Mutations in a minibinder against KdsC

The target was KdsC, the 3-deoxy-D-manno-octulosonate 8-phosphate phosphatase from Pseudomonadota.

Target sequence: MSREKIAINDIDAIVFDCDGVLTNNYVYLNQNGTESVAFNRSDGLGFDALRELKKPTFILSSEKNPVVTARAEKLKIEAIQGVDNKTKAIKTLASTNQFSLDRILYVGNDINDYHVMQTVGYTACPCDSHYLIREISMINLKLCGGQGIVRELLEQVFNLDLIKILYEE

Starting minibinder: SDGLTPEEKEARENAKRRAQRIANDRLFAVRKELGPAKDDEVTALRKGVKAVIRDNDDAAVGLAQANQLIDDFMRRQ

In silico complex, binder last:
Amino acid sequence: MSREKIAINDIDAIVFDCDGVLTNNYVYLNQNGTESVAFNRSDGLGFDALRELKKPTFILSSEKNPVVTARAEKLKIEAIQGVDNKTKAIKTLASTNQFSLDRILYVGNDINDYHVMQTVGYTACPCDSHYLIREISMINLKLCGGQGIVRELLEQVFNLDLIKILYEE
Amino acid sequence: SDGLTPEEKEARENAKRRAQRIANDRLFAVRKELGPAKDDEVTALRKGVKAVIRDNDDAAVGLAQANQLIDDFMRRQ
């Protein structure tokens, strides 16, 4: 069966920004400065499917809050956080893992993603991304950040059958 | 932008995505042939390739321009 757009096997790695991609753009901040964010539980099965397919997957974030690392640990993926230069970080990631920049999919949402998204071969963004990011993105997802965009990417863009991948031999 | 139906807009975007995939495959082959010494130059070529496909309403024209950019780059090697 022909998939004439983008196939998962054309991708060496998928790299997600965290804030505004895996979460919405809100943070809960209390009077003591403690922050919390909400992650969508349905994306957990998406990351499980990527692991079953042995597709390398990373979080790349400028955020230093340890909640990013905590989520990555539950997802069993690597987080690269506290990054000042996302373009440099993605080039290092590609070199270290022998990925081609031409075969990395980066999912971002805001102006600090602009240059890294110009560097990689495949790009996606949630529906509520900054207008410049939507303009340069190859894949404009229909769900907004935090609404299950990992599931949408896998099921609707890559057209993967997650029940088959996760629950059938 | 010019009175296309939602279906015609989706078809145009699908054609652009297909053109970008074809160009990406070619850039991947170019990078493999030239090796890591040329990675920065191929990355710069990619930005131009993405732009000409994105900025053309006709994906076939955009892909032809992208291929010309790649051809010109390879001729200079």
């Amino acid at each position: 069966m022909s998939r004439e757009k983008i196939a998962i096997n054309d991708i060496d790695a998928i790299v997600f920004d965290c804030d505004g991609v895996l979460t919405n753009n809100y943070v809960y901040l209390n009077q003591n400065g403690t922050e919390s964010v909400a992650f969508n539980r349905s994306d957990g099965l998406g990351f499980d499917a990527l692991r079953e397919l042995k597709k390398p997957t990373f979080i790349l974030s400028s955020e230093k809050n340890p909640v990013v690392t905590a989520r990555a640990e539950k997802l069993k993926i690597e987080a690269i956080q506290g990054v000042d230069n996302k373009t440099k970080a993605i080039k290092t990631l590609a070199s270290t893992n022998q990925f081609s920049l031409d075969r990395i999919l980066y999912v971002g949402n805001d102006i600090n993603d602009y240059h890294v998204m110009q560097t990689v071969g495949y790009t996606a963004c949630p529906c509520d991304s900054h207008y410049l990011i939507r303009e340069i993105s190859m894949i404009n997802l229909k769900l907004c950040g935090g609404q299950g965009i990992v599931r949408e990417l896998l099921e609707q863009v890559f057209n993967l059958d997650l029940i088959k991948i996760l629950y059938e031999e | 932008s010019d009175g296309l139906t939602p279906e015609e807009k989706e078809a145009r975007e699908n054609a652009k995505r297909r053109a970008q995939r074809i160009a990406n495959d070619r850039l991947f082959a170019v990078r493999k042939e030239l090796g890591p010494a040329k990675d920065d130059e191929v990355t710069a070529l990619r930005k131009g390739v993405k732009a000409v496909i994105r900025d053309n309403d006709d994906a076939a024209v955009g892909l032809a321009q992208a291929n010309q950019l790649i051809d010109d780059f390879m001729r200079r090697q």

Every structure and binding outcome here was a prediction from a modeled interface, not a measurement.

The first candidate carried R18G, in the binder's first helix, and gave a large predicted gain over the starting design. The arginine had rested against target E4, while glycine kept no lasting contact. Nearby, binder R21 reached target I6 and the E4 backbone, and binder N24 moved its hydrogen bond from the target backbone at G121 to D102, although contacts with target Y122 and M138 were lost. Removing the long side chain may have let its neighbors settle better. This candidate became the parent, the design on which the next mutation was made.

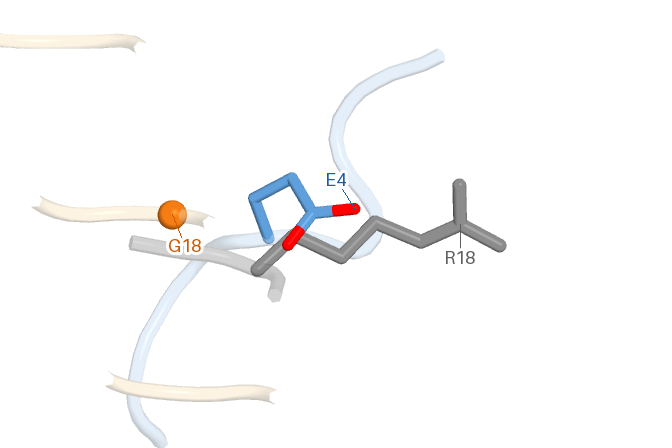
R18G beside target E4, with the old side chain in gray, the new residue in orange and the target in blue. Throughout, dashed lines are the polar contacts of just the one model drawn; a bond that most other predictions lack is treated as absent in the text.

Farther along that helix, F28A had a positive predicted effect. Phenylalanine had lain across target S100, D102 and R103, whereas alanine touched only R103, and binder Q20 regained target M138. This target loop is polar and charged, so it was probably a poor setting for a bulky aromatic ring. The mutation was carried forward.

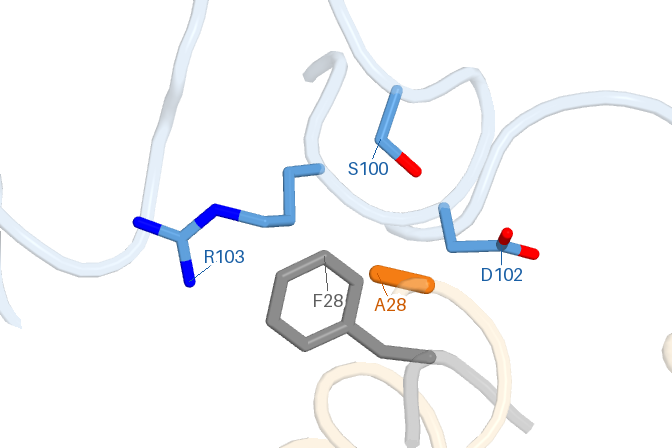
F28A with target S100, D102 and R103.

In the second helix, R46K left predicted binding about where it was. Arginine had hydrogen-bonded to the target backbone at Q118, T119 and V120. Lysine kept only the T119 bond but formed a salt bridge with target D102, and binder K50 picked up the bond to V120. One set of polar contacts seemed to substitute for another, and the parent kept R46.

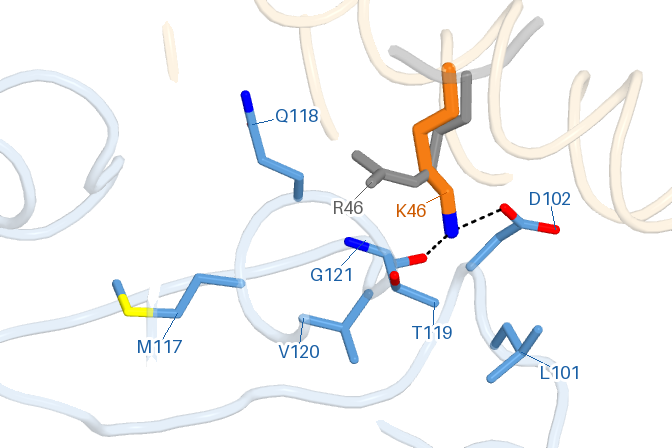
R46K among target D102, Q118, T119, V120 and G121.

Back in the first helix, R21E produced a large predicted loss. Arginine had contacted target R3, I6 and D10 and hydrogen-bonded to the R3 backbone. With glutamate, the binder could not be placed reliably, so there were no new contacts to interpret. Repulsion between the added negative charge and target D10 was a plausible cause, though only an inference. The mutation was dropped.

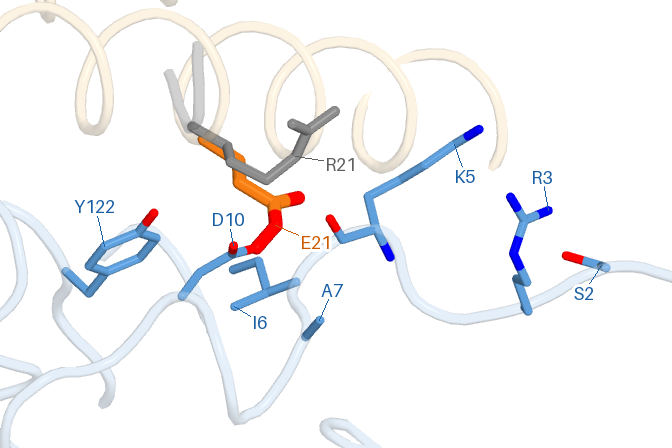
R21E and the surrounding target residues, including R3, I6 and D10.

The next candidate, R17L, brought a predicted gain. At this first-helix position, arginine had touched target M138 and hydrogen-bonded to its backbone. Leucine instead nestled against target K5, I6 and I139, while binder R21 gained a salt bridge with target D10. The two isoleucines offer a nonpolar surface, and covering it with leucine probably outweighed the lost hydrogen bond. R17L joined R18G and F28A in the parent.

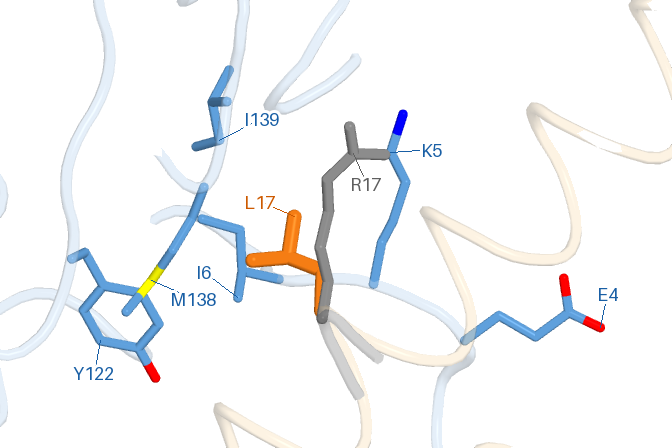
R17L near target K5, I6, M138 and I139.

At binder position 46 again, the predicted effect of R46L was positive. In this parent, arginine had a salt bridge with target D102 and hydrogen bonds to the target backbone from Q118 to V120. Leucine gave these up and lay against target D102, V120 and G121. Meanwhile binder A28 gained a backbone hydrogen bond to target D102, binder T43 met target T119, and binder K50 traded a backbone bond at target I136 for one at M117. Since lysine had made no difference, a shorter, nonpolar side chain perhaps fitted better and cost less to remove from water. This candidate became the parent.

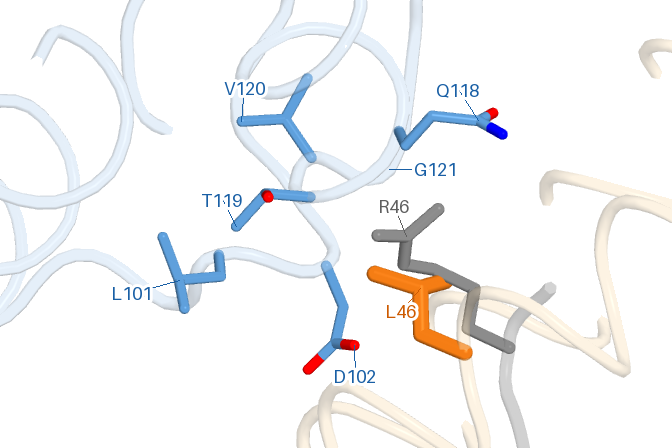
R46L alongside target D102, V120 and G121.

With Q20A, in the first helix, the predicted effect was neutral. Glutamine had leaned on target M138, and alanine only grazed that residue and target Y122. The glutamine contact apparently contributed little, and the parent stayed as it was.

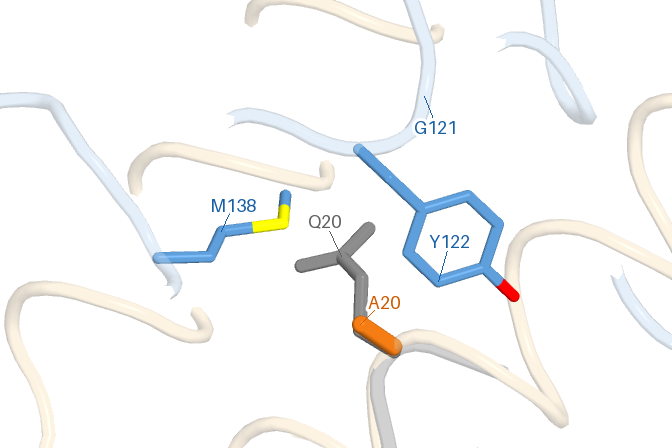
Q20A with target G121, Y122 and M138.

R31T, toward the end of the first helix, led to a predicted loss. Arginine had touched target L101 and formed a salt bridge with target D102, which threonine scarcely reached. New contacts elsewhere, including a salt bridge from binder R21 to target D10, did not make up the difference. The position seemed to need length, positive charge or both, and R31 was retained.

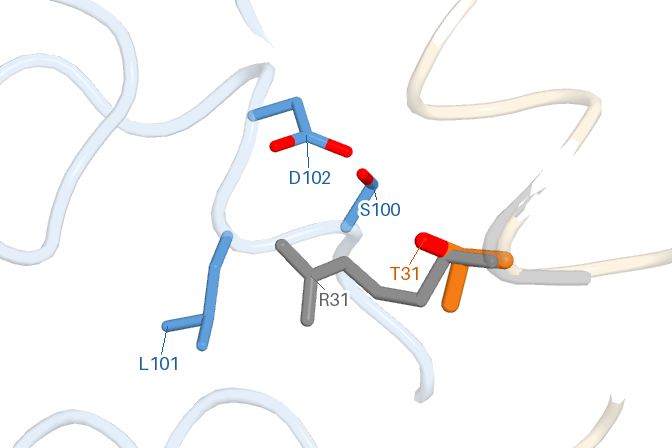
R31T beside target S100, L101 and D102.

One helical turn earlier, L27N made no appreciable difference to predicted binding. Leucine had sat against target D102, and asparagine kept that contact while adding a hydrogen bond to it. Polar groups give up bonds to water when they pair, which may explain why the extra bond brought no benefit. The parent kept leucine.

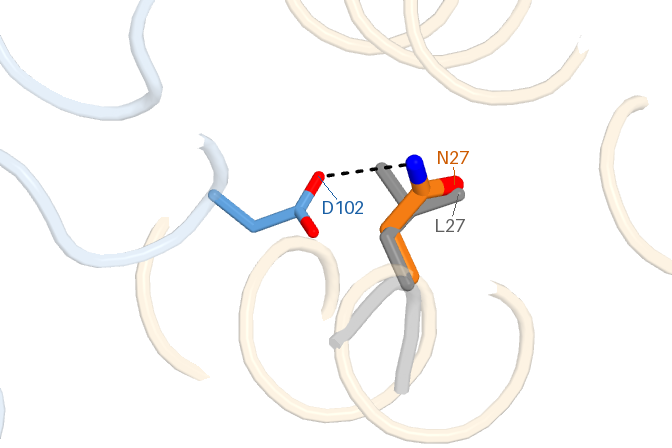
L27N next to target D102.

For N24K, the predicted effect was negative. From the first helix, asparagine had linked two target loops through hydrogen bonds to the backbone of D102 and G121. Lysine held on to target G121 and Y122 but lost D102, and binder L17 slipped off target I139. A short amide, able both to donate and to accept hydrogen bonds, probably suited this space better than a long, charged side chain. N24 stayed.

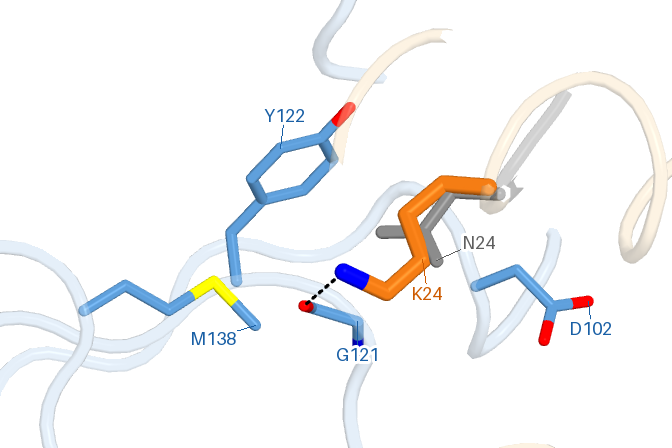
N24K among target D102, G121, Y122 and M138.

A predicted loss followed from R31M. Methionine only brushed target D102, with neither arginine's salt bridge nor its contact with target L101. Because a long neutral side chain had now fallen short along with the small threonine, the charge pairing looked like the important feature. The parent again kept arginine.

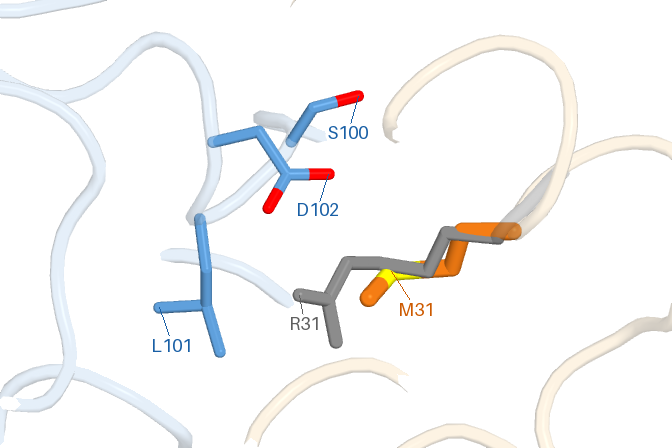
R31M with target S100, L101 and D102.

The candidate carrying L27A was predicted to bind about as well as the parent. Alanine still touched target D102, as leucine had, and binder A28 also settled against that residue. With leucine, asparagine and alanine performing alike, this position appeared tolerant of both size and polarity. The mutation was not adopted.

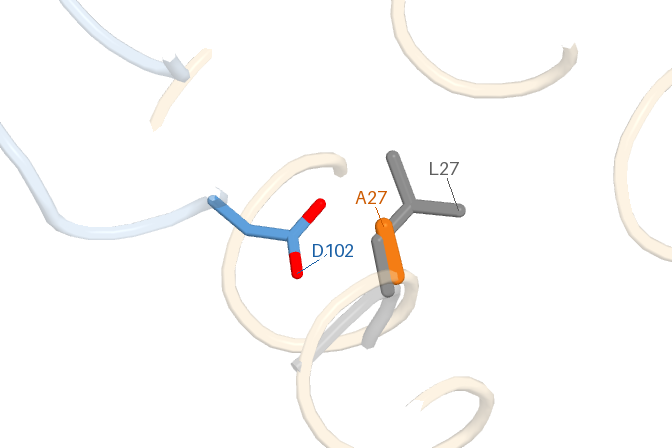
L27A beside target D102.

R21S had an essentially neutral predicted effect. Arginine had contacted target R3 and D10, with its positive charge close to that of R3. Serine kept the D10 contact and hydrogen-bonded to R3, which also gained a salt bridge with binder D25. Arginine was therefore dispensable in this parent, suggesting that the earlier glutamate result came from adding a negative charge more than from losing a positive one. The parent was unchanged.

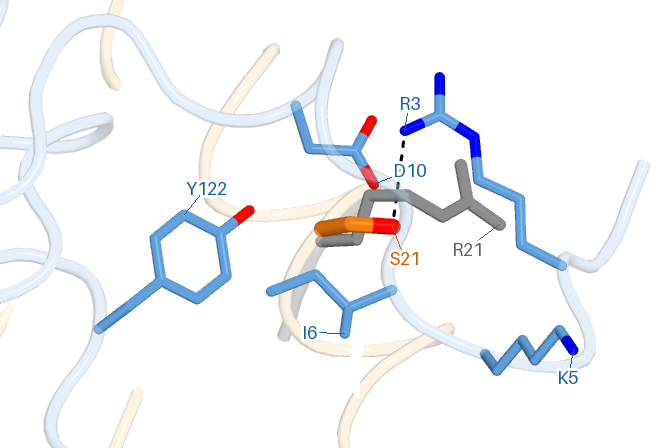
R21S near target R3, I6 and D10.

Earlier in the first helix, N14H gave neither a predicted gain nor a loss. Asparagine had touched target K5, and histidine touched the neighboring E4 instead. Exchanging one contact on this loop for another seemed to matter little, and N14 remained.

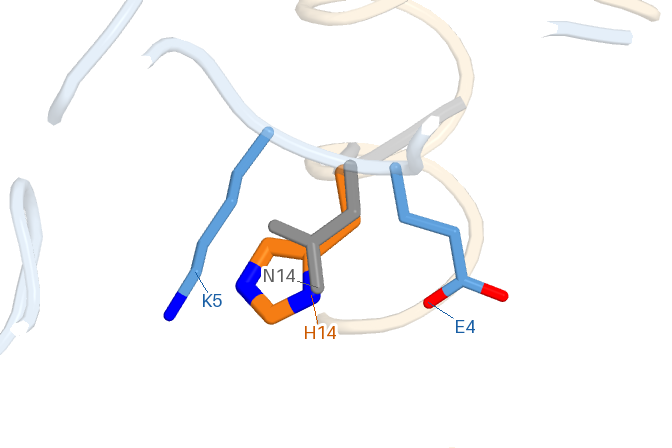
N14H with target E4 and K5.

At the adjacent binder position, the predicted effect of A15E was negligible. Alanine and glutamate both only skimmed target E4. The new charge could presumably stay in water, clear of that acidic residue. The parent kept alanine.

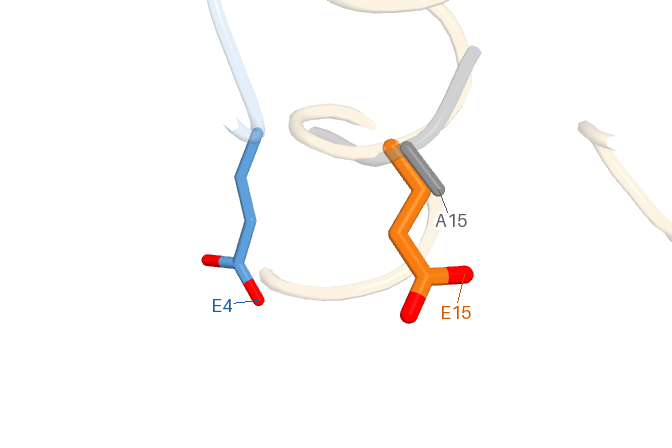
A15E next to target E4.

In the second helix, K47R also left the prediction level with the parent. Lysine and arginine each lay against target Q118, so one long, positive side chain apparently served as well as the other. The mutation was not carried forward.

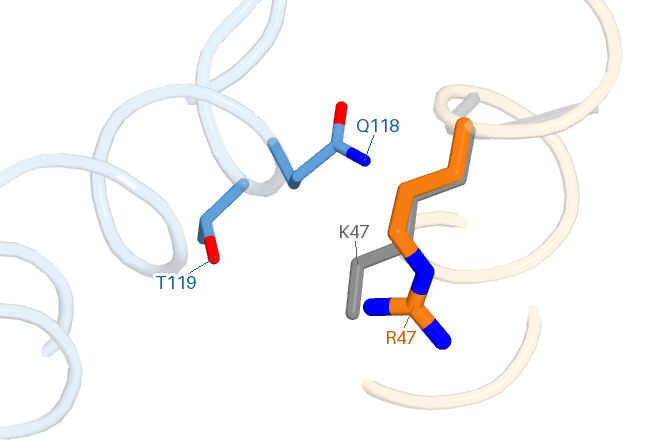
K47R alongside target Q118 and T119.

Farther along that helix, R54L brought no clear predicted change. Arginine had made only glancing contact with target E135 and I136, while leucine sat more fully against I136. That pairing is chemically reasonable, and the contacts did not explain why it failed to help. The parent stood.

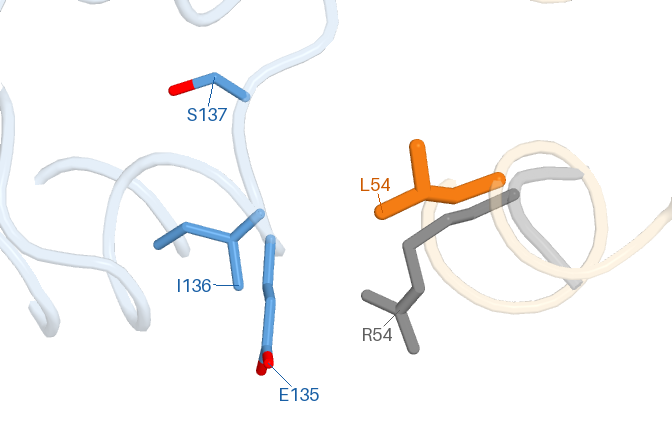
R54L near target E135, I136 and S137.

The best design overall was thus the candidate that combined R17L, R18G, F28A and R46L. It showed a large predicted gain over the start, and its interface was modeled with confidence.

Final sequence: SDGLTPEEKEARENAKLGAQRIANDRLAAVRKELGPAKDDEVTALLKGVKAVIRDNDDAAVGLAQANQLIDDFMRRQ

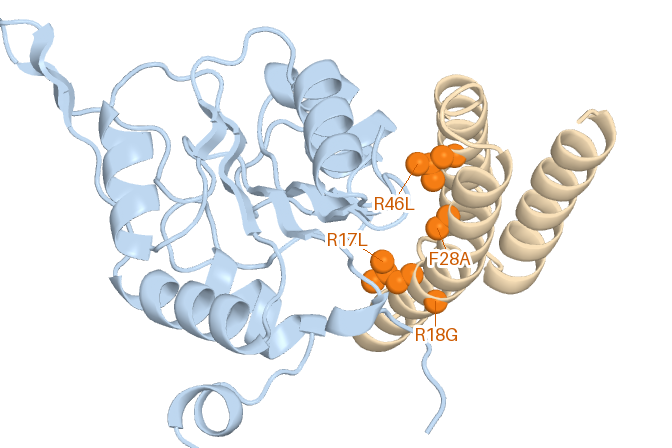
The whole final complex, with the target in pale blue, the binder in pale orange and the side chains that differ from the start as orange spheres.

Taken together, the predictions favored a binder that combined nonpolar packing with a few well-placed polar side chains. Leucine was preferred to arginine at binder position 17, against target I6 and I139, and at position 46, against target D102, V120 and G121. The polar residues worth keeping were binder N24, whose amide linked the target backbone at D102 and G121, and binder R31, whose charge paired with target D102. Binder D40 also formed a salt bridge with target K91, and binder K50 bonded to the target backbone at M117, Q118 and V120, but neither was mutated, so their importance remained untested.

The predictions also favored very small residues at two places on the binder, glycine at 18 and alanine at 28, while positions 14, 15, 20, 27, 47 and 54 tolerated the substitutions tried. The things to avoid were a long arginine at 18, a phenylalanine ring at 28, lysine at 24, an uncharged side chain at 31 and, especially, a negative charge at 21, close to target D10.